# Fitting a minibinder to bacterial hypoxanthine phosphoribosyltransferase

How does a small protein grip a surface that is greasy, polar and charged all at once? This site on bacterial hypoxanthine phosphoribosyltransferase combines a helix bearing both hydrophobic and hydrogen-bonding side chains with loops that offer backbone groups and charges of either sign. A binder has to make up for the water it displaces from the polar parts.

Target sequence: MLNNDIERVLITEKQLREKVEQLGKKISSDYKNSDNFLMVGVLKGAVVFMSDLIRCVNLPLQIDFMAVSSYGTSTESSGVVRILKDLDESVEGKDVLIIEDIIDSGLTLSYMYNILKSRKPASIKICALLDKPSRRKVELDVDYLGFEIPDYFVVGYGLDYAGKYRNLCDVCVLKPEIYQD

Starting binder, 94 residues: SRQERIERRLRRFLRFADNLEELFMVVLNVVRAAALEDPDDDFEDDVNDVLNGEIRDIIQRRFGMSDDEYDDFVRKIKRNLRFHGFIDDDDDDR

Co-folded model of the target and the binder:
């Protein structure tokens, strides 16, 4: 009964598909001369978006993934945030595109961006499906954006609440009584 | 200058940190971005000068930090920067 927890659909599967195709065409054009193109998905939320996007990019490309802890789960040598899964290979000299599902504060994404940039890629850019710029807490440039949205609590298309709802085909607004407590 | 850029960005973004963990991330993101934009020598000196200047008072007042708590916060910032290669290893911080 996934629909029982949903207040309304914000972005339909059709709108998502059309946007992903548009982004894929633009990325294909912008990177057509790249000898070494790597797309890096941010786990777990970007998995659905990334899976659809890469099949719309008409270039030989590599994929990898990163995962970081939330700032409340690590107190050791790296400080508050730690990398739970780092990239399999060096990014030095590669054209890197980070794929994120949603940017709100931008703190974690900026953390990852700066670490990867310090590893001397040939270029590094950010692609996000959703942006909530009203929540921004750091200076961050988004190079490819799907949709700018208001400060709604959204789930679906890989986005979760409490590990649930990622399997919704649409991006949906979750009923307030589900997350307010 | 890099020092001035760090200070300006901290003044802008520190007010949006809602807790100590976000504060830590804001400071890290600002100083690391500055290092990547201007990779000159003496980056650690710029960080020290900013975090021990007027920014110290702003952070201490906003978050109610004692001098000991603030010194520990700075040590954690520098440890993270060192771990990720933004500043050199130093016997003083071992």
């Amino acid at each position: 009964m996934l629909n029982n927890d949903i207040e309304r659909v914000l972005i339909t599967e059709k709108q998502l598909r059309e946007k992903v195709e548009q982004l894929g065409k633009k990325i294909s054009s912008d990177y057509k001369n790249s000898d070494n193109f790597l797309m890096v998905g941010v786990l777990k939320g970007a998995v659905v978006f990334m899976s659809d996007l890469i099949r719309c990019v008409n270039l030989p490309l590599q994929i990898d993934f990163m995962a970081v802890s939330s700032y409340g789960t690590s107190t050791e040598s790296s400080g508050v945030v730690r990398i739970l899964k780092d990239l399999d290979e060096s990014v030095e000299g590669k054209d890197v595109l980070i794929i994120e599902d949603i940017i709100d504060s931008g703190l974690t994404l900026s953390y990852m961006y700066n670490i990867l940039k310090s590893r001397k890629p040939a270029s590094i850019k950010i692609c996000a499906l959703l942006d909530k710029p009203s929540r921004r807490k750091v200076e961050l440039d988004v190079d490819y954006l799907g949709f700018e949205i208001p400060d709604y609590f959204v789930v679906g298309y890989g986005l979760d609440y409490a590990g649930k709802y990622r399997n919704l085909c649409d991006v949906c607004v979750l009923k307030p009584e589900i997350y307010q407590d | 200058s890099r020092q001035e850029r760090i200070e300006r960005r901290l003044r802008r973004f520190l007010r949006f940190a809602d807790n100590l963990e976000e504060l830590f991330m804001v400071v890290l993101n600002v100083v690391r971005a500055a290092a990547l934009e201007d990779p000159d020598d003496d980056f650690e000196d710029d960080v020290n000068d900013v975090l021990n200047g007027e920014i110290r008072d702003i952070i201490q007042r906003r978050f109610g930090m004692s001098d000991d708590e603030y010194d520990d916060f700075v040590r954690k910032i520098k440890r993270n920067l060192r771990f990720h290669g933004f500043i050199d290893d130093d016997d003083d911080d071992r």

Each mutant is built from the best binder so far, called the reference, and compared with it. All structures and binding effects here come from computation, not measurement.

## H84D

What would you expect H84D to do to binding? Probably weaken it. The binder's His84 hydrogen-bonds to target Tyr111 and rests against Ile115, whereas the mutant cannot be placed with confidence. A short, charged aspartate may suit those largely hydrophobic neighbors poorly.

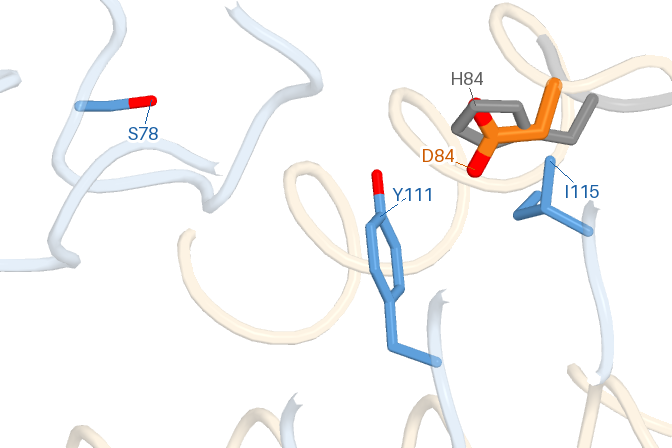
H84D, with the old side chain in gray, the new one in orange, and target Ser78, Tyr111 and Ile115 in blue. Dashes in these pictures mark polar contacts in a single prediction; the text follows the consensus of the predictions, so the two can differ.

## D42G

What's the verdict on D42G? No real change in predicted binding. Neither aspartate nor glycine at this binder loop position keeps in contact with the target.

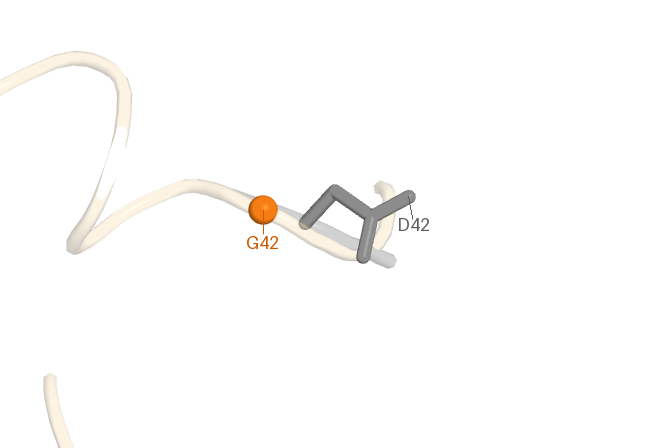
D42G, with no target residue close enough to draw.

## F83Y

Will the target be held less tightly after F83Y? No, about as tightly, the prediction says. Binder Phe83 only grazes target Ser77 and Ser78, and tyrosine makes no lasting contact. Binder Lys76 gains contact with Ser78, while binder Asn80 loses its hydrogen bond there and binder Glu21 leaves target Val80.

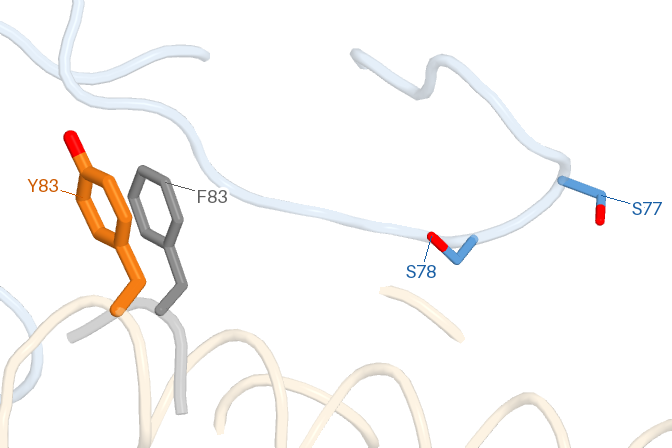
F83Y with target Ser77 and Ser78.

## N29M

How should N29M affect binding, if at all? It is predicted to weaken it. Asn29, on binder helix 2, hydrogen-bonds to the backbone of target Leu107 and Tyr111 and touches Ser110 and Val138. Methionine's side chain cannot donate such bonds, which may explain why no reliable binding arrangement emerges.

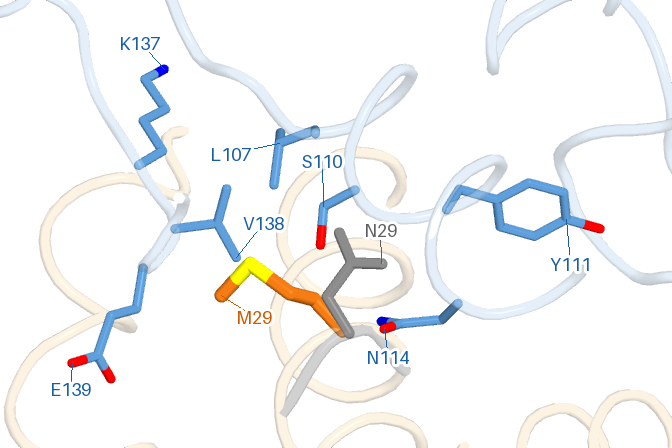
N29M laid onto the reference pose, with target Leu107, Ser110, Tyr111, Asn114, Lys137, Val138 and Glu139.

## R12Y and E22F

What's the call on R12Y with E22F? Unfavorable: weaker predicted binding. Binder Arg12 merely brushes target Glu139, but binder Glu22 forms a salt bridge with target Lys137 and lies against Tyr71 and Leu107. The mutant's placement is uncertain. Losing that charge pair is a plausible cause, though the mutations are not tested separately.

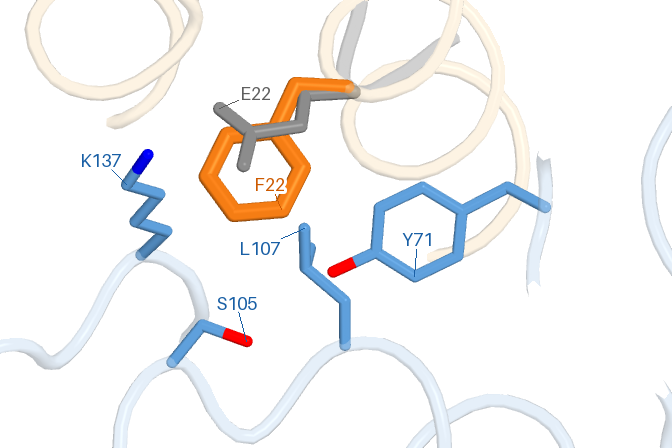
E22F laid onto the reference pose, with target Tyr71, Ser105, Leu107 and Lys137.

## N80Q and H84D

Do N80Q and H84D loosen the grip? Yes, as modelled. In the reference, binder Asn80 hydrogen-bonds to the backbone of target Ser78, and binder His84 to target Tyr111. The mutant finds no convincing fit. Since H84D alone does the same, this says little about glutamine.

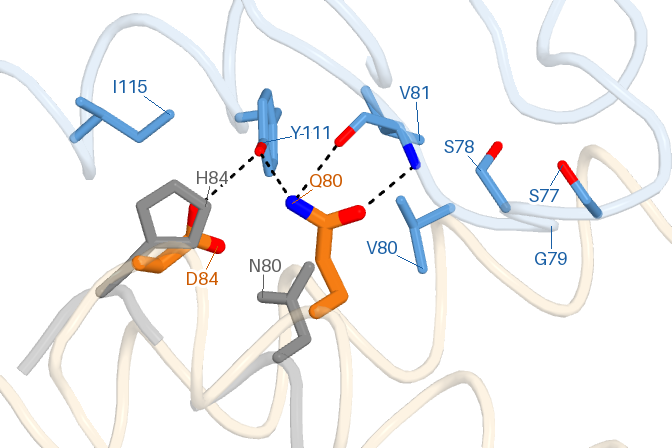
N80Q and H84D with target Ser77, Ser78, Gly79, Val80, Val81, Tyr111 and Ile115.

## F86Y

What might F86Y do to binding strength? Probably reduce it. Phe86, in a binder loop, leans on target Ser118, and with tyrosine the complex is no longer confidently predicted. The added hydroxyl may be hard to accommodate, but the contacts do not show why.

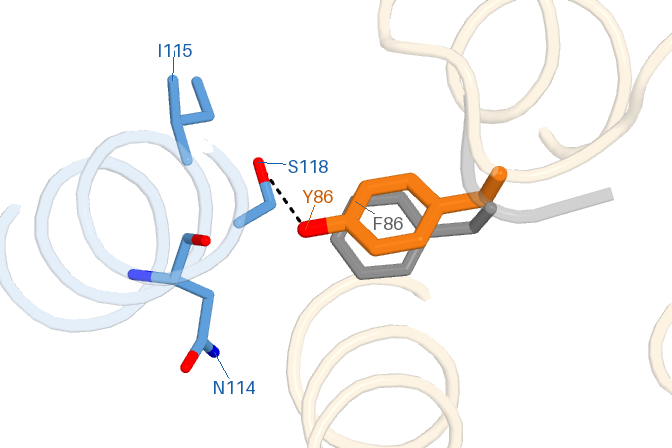
F86Y with target Asn114, Ile115 and Ser118.

## R32M

How does R32M fare? Very favorably: predicted binding is far stronger, and this mutant becomes the reference. Arg32, on binder helix 2, lies against target Tyr111, Asn114 and Ile115 with no salt bridge to the target. Methionine keeps the Tyr111 and Asn114 contacts, plausibly without the cost of partly burying a charge.

Binder Asn29 also gains packing against target Tyr111 and a hydrogen bond to Asn114. The improvement comes even though binder Arg9 loses its salt bridge to target Glu139, and binder Asn80 its bond to the target's Ser78 backbone.

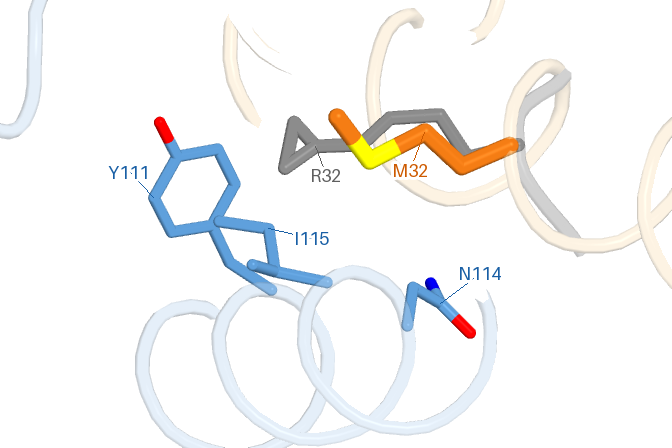
R32M with target Tyr111, Asn114 and Ile115.

## F16L and N80Q

Is the target bound less tightly after F16L and N80Q? No, more tightly by prediction, and both mutations are carried forward. Binder Leu16 preserves phenylalanine's packing and backbone hydrogen bond with target Lys137. Binder Asn80 now hydrogen-bonds to target Tyr111, and the longer glutamine keeps that bond while reaching the backbone of Ser78 and Val81. Binder Arg9 also regains its bridge to target Glu139. The extra reach is an appealing explanation, but neither mutation can take sole credit.

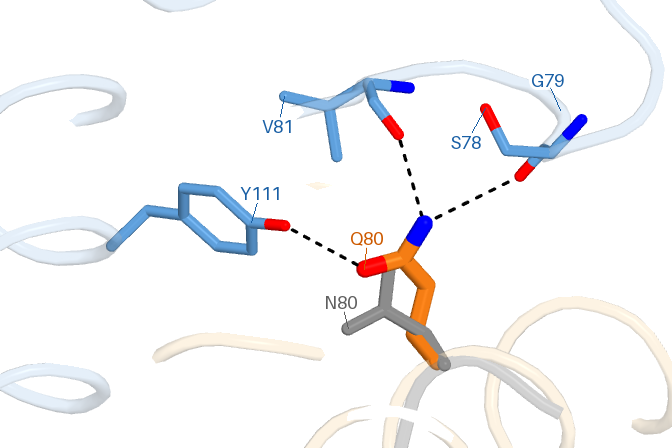
N80Q with target Ser78, Gly79, Val81 and Tyr111.

## L36N

What would you expect from L36N? Probably no change in binding. Binder Leu36 sits against target Asn114, Lys117 and Ser118. Asparagine keeps these neighbors and hydrogen-bonds to Asn114, but binder Asn29 loses its own bond to that residue, perhaps making an even trade. Leucine stays.

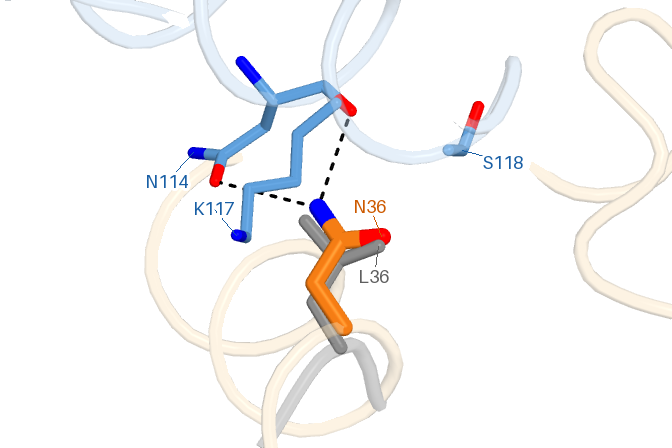
L36N with target Asn114, Lys117 and Ser118.

## F13Y

What's the binding verdict on F13Y? Indifferent, as computed. Either ring on binder helix 1 covers target Lys137, Val138 and Glu139. Binder Arg12 loses a salt bridge to Glu139 at no evident cost, and the reference is unchanged.

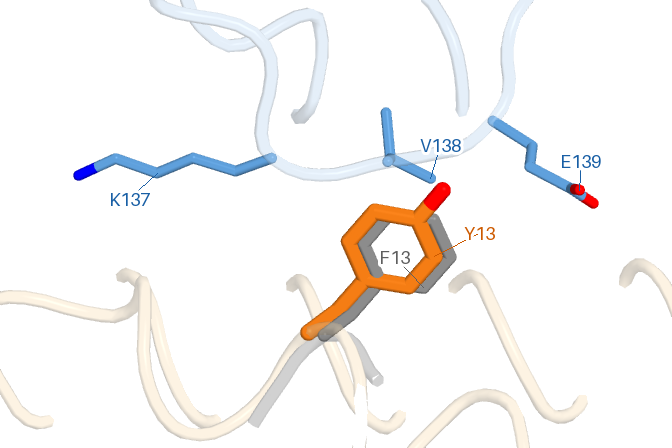
F13Y with target Lys137, Val138 and Glu139.

## A33K and I87L

Will A33K with I87L weaken the hold? No, it is predicted to stay about the same. Binder Ala33 skims target Asn114, whereas lysine reaches Glu139 for a salt bridge. Binder position 87 makes no stable contact either way. The new charge pair may only repay the cost of shedding water, and neither mutation is kept.

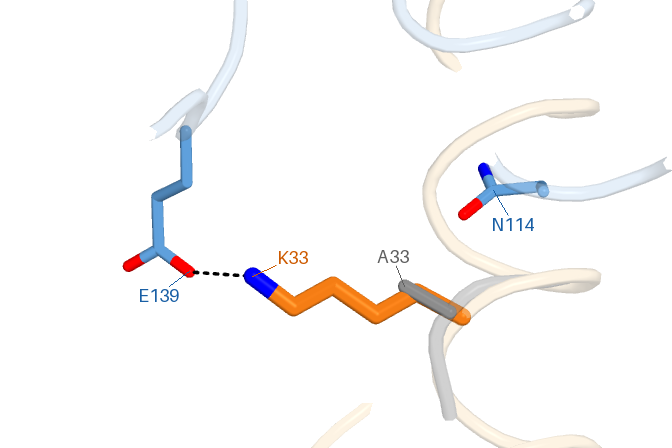
A33K with target Asn114 and Glu139.

## E22R and F86A

What should E22R and F86A do to affinity? They are predicted to lower it sharply. Arginine puts a positive charge where binder Glu22 pairs with target Lys137, and alanine removes the binder ring that meets target Ser118. No dependable pose results. Repulsion and lost packing could both contribute.

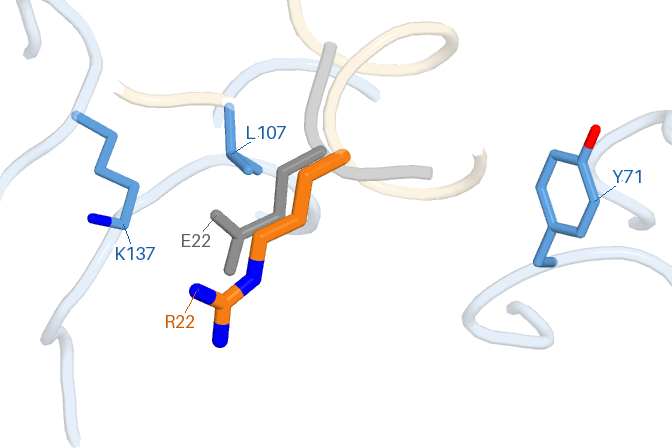
E22R with target Tyr71, Leu107 and Lys137.

## R11Q and F83L

Where do R11Q and F83L leave binding? Essentially unchanged in the prediction, so neither is adopted. These positions, on binder helices 1 and 5, have no persistent target contact before or after.

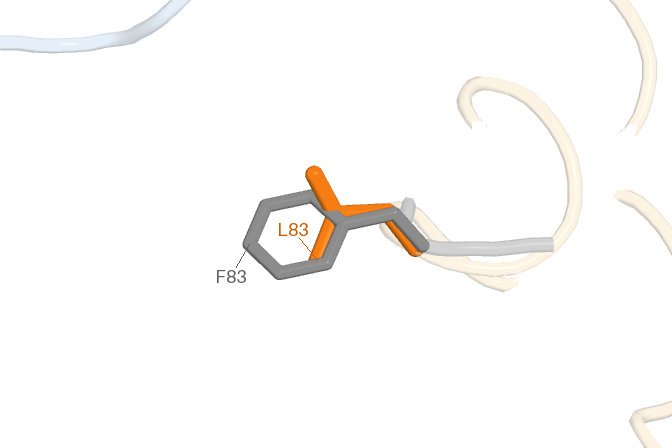
F83L, with no target residue near enough to show.

## D18Y and Q80F

Is binding looser after D18Y and Q80F? Yes, it is predicted to be. Binder Asp18 forms a salt bridge with target Lys137, which tyrosine hardly reaches. Binder Phe80 settles against target Tyr111 and Ile115 but gives up glutamine's hydrogen bonds. The new packing seems not to replace the lost polar contacts, though either mutation could be responsible.

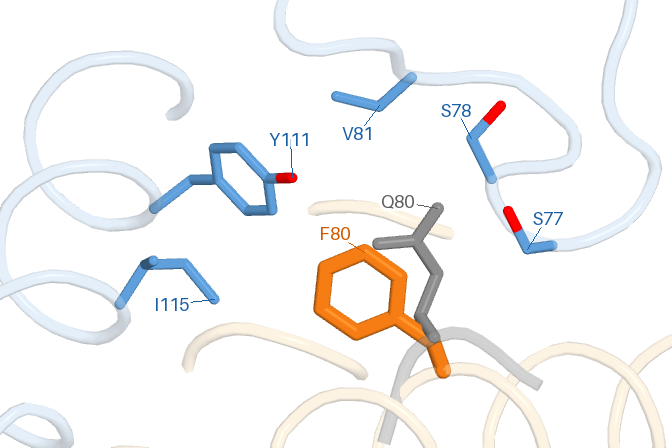
Q80F with target Ser77, Ser78, Val81, Tyr111 and Ile115.

## A34G and F83L

What would A34G with F83L do to binding? Probably nothing. Neither binder position engages the target steadily, before or after. Binder Asn29 picks up a backbone hydrogen bond with target Asn114, but the reference stands.

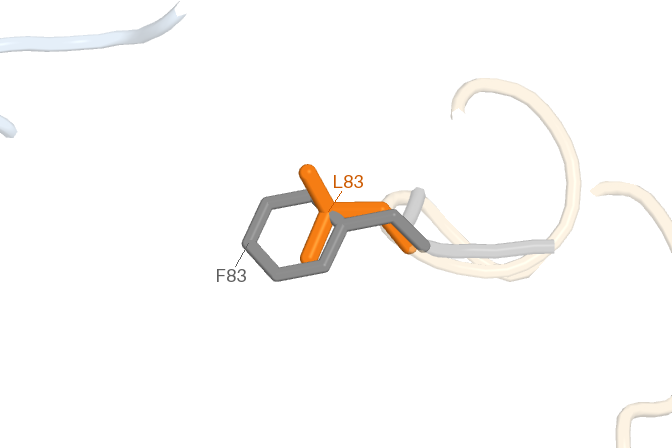
F83L, with no target residue in drawing range.

## F13Y and M32E

What's the verdict on F13Y with M32E? Strongly unfavorable: far weaker predicted binding. Binder Tyr13 retains the contacts with target Lys137, Val138 and Glu139. In the current reference, Met32 touches target Tyr111, Asn114 and Ile115, while glutamate keeps only Asn114. Because F13Y alone is neutral, M32E is the likely cause, presumably by placing a charge beside hydrophobic side chains.

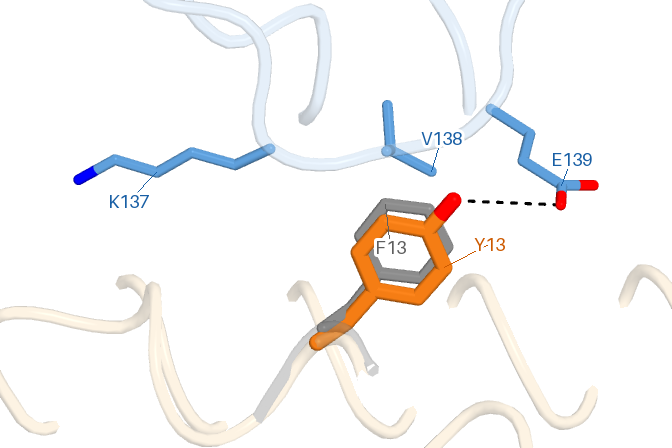
F13Y beside target Lys137, Val138 and Glu139.

## F13K and N29Y

Will the target be held less tightly after F13K and N29Y? Yes, according to the prediction. Binder Lys13 trades the ring's broad packing for a salt bridge with target Glu139, while binder Arg9 loses its own. Binder Tyr29 touches target Ser110 and Val138 and bonds to the Glu139 backbone, abandoning asparagine's hydrogen bonds to the target helix. Either loss may matter, and a new contact between binder His84 and target Ile83 does not appear to compensate.

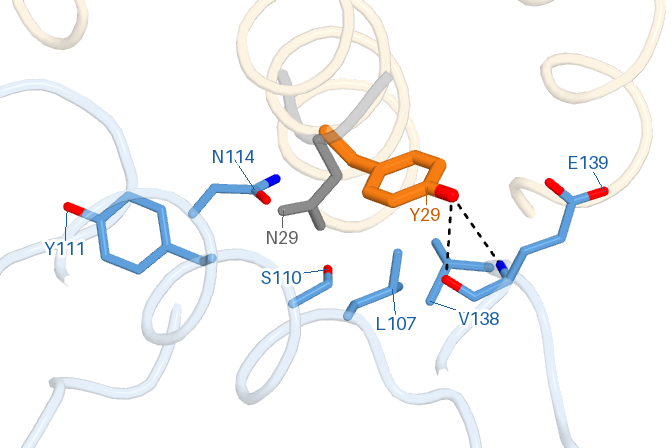
N29Y with target Leu107, Ser110, Tyr111, Asn114, Val138 and Glu139.

## What this target wants

The best design carries F16L, R32M and N80Q. Its interface is confidently modelled, and its predicted binding is far stronger than the starting binder's.

Final sequence: SRQERIERRLRRFLRLADNLEELFMVVLNVVMAAALEDPDDDFEDDVNDVLNGEIRDIIQRRFGMSDDEYDDFVRKIKRQLRFHGFIDDDDDDR

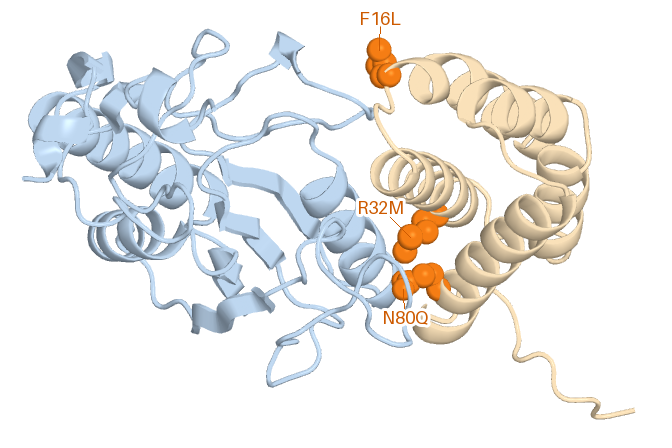
The final complex, with the target in pale blue, the binder in pale orange and side chains that differ from the start as orange spheres.

The predictions favor a largely hydrophobic face on binder helix 2, with Met25, Leu28 and Met32 around target Tyr111. Position 32 gives the clearest lesson, preferring methionine to either arginine or glutamate. Within that face, they favor the small amide of binder Asn29, which hydrogen-bonds to the target helix.

Around target Lys137, the favored design keeps the acidic binder residues Asp18 and Glu22 and an aromatic ring at position 13, although the evidence for needing them comes from paired mutations. Elsewhere it uses binder Gln80 to reach the target's loop backbone, His84 to hydrogen-bond with target Tyr111, and Phe86 to cover target Ser118.

The predictions argue against a charge at binder position 32, bulky replacements at 29, aspartate at 84 and tyrosine at 86. They tolerate the changes tried at 11, 33, 34, 36, 42, 83 and 87, and show that an extra salt bridge or hydrogen bond need not improve computed binding.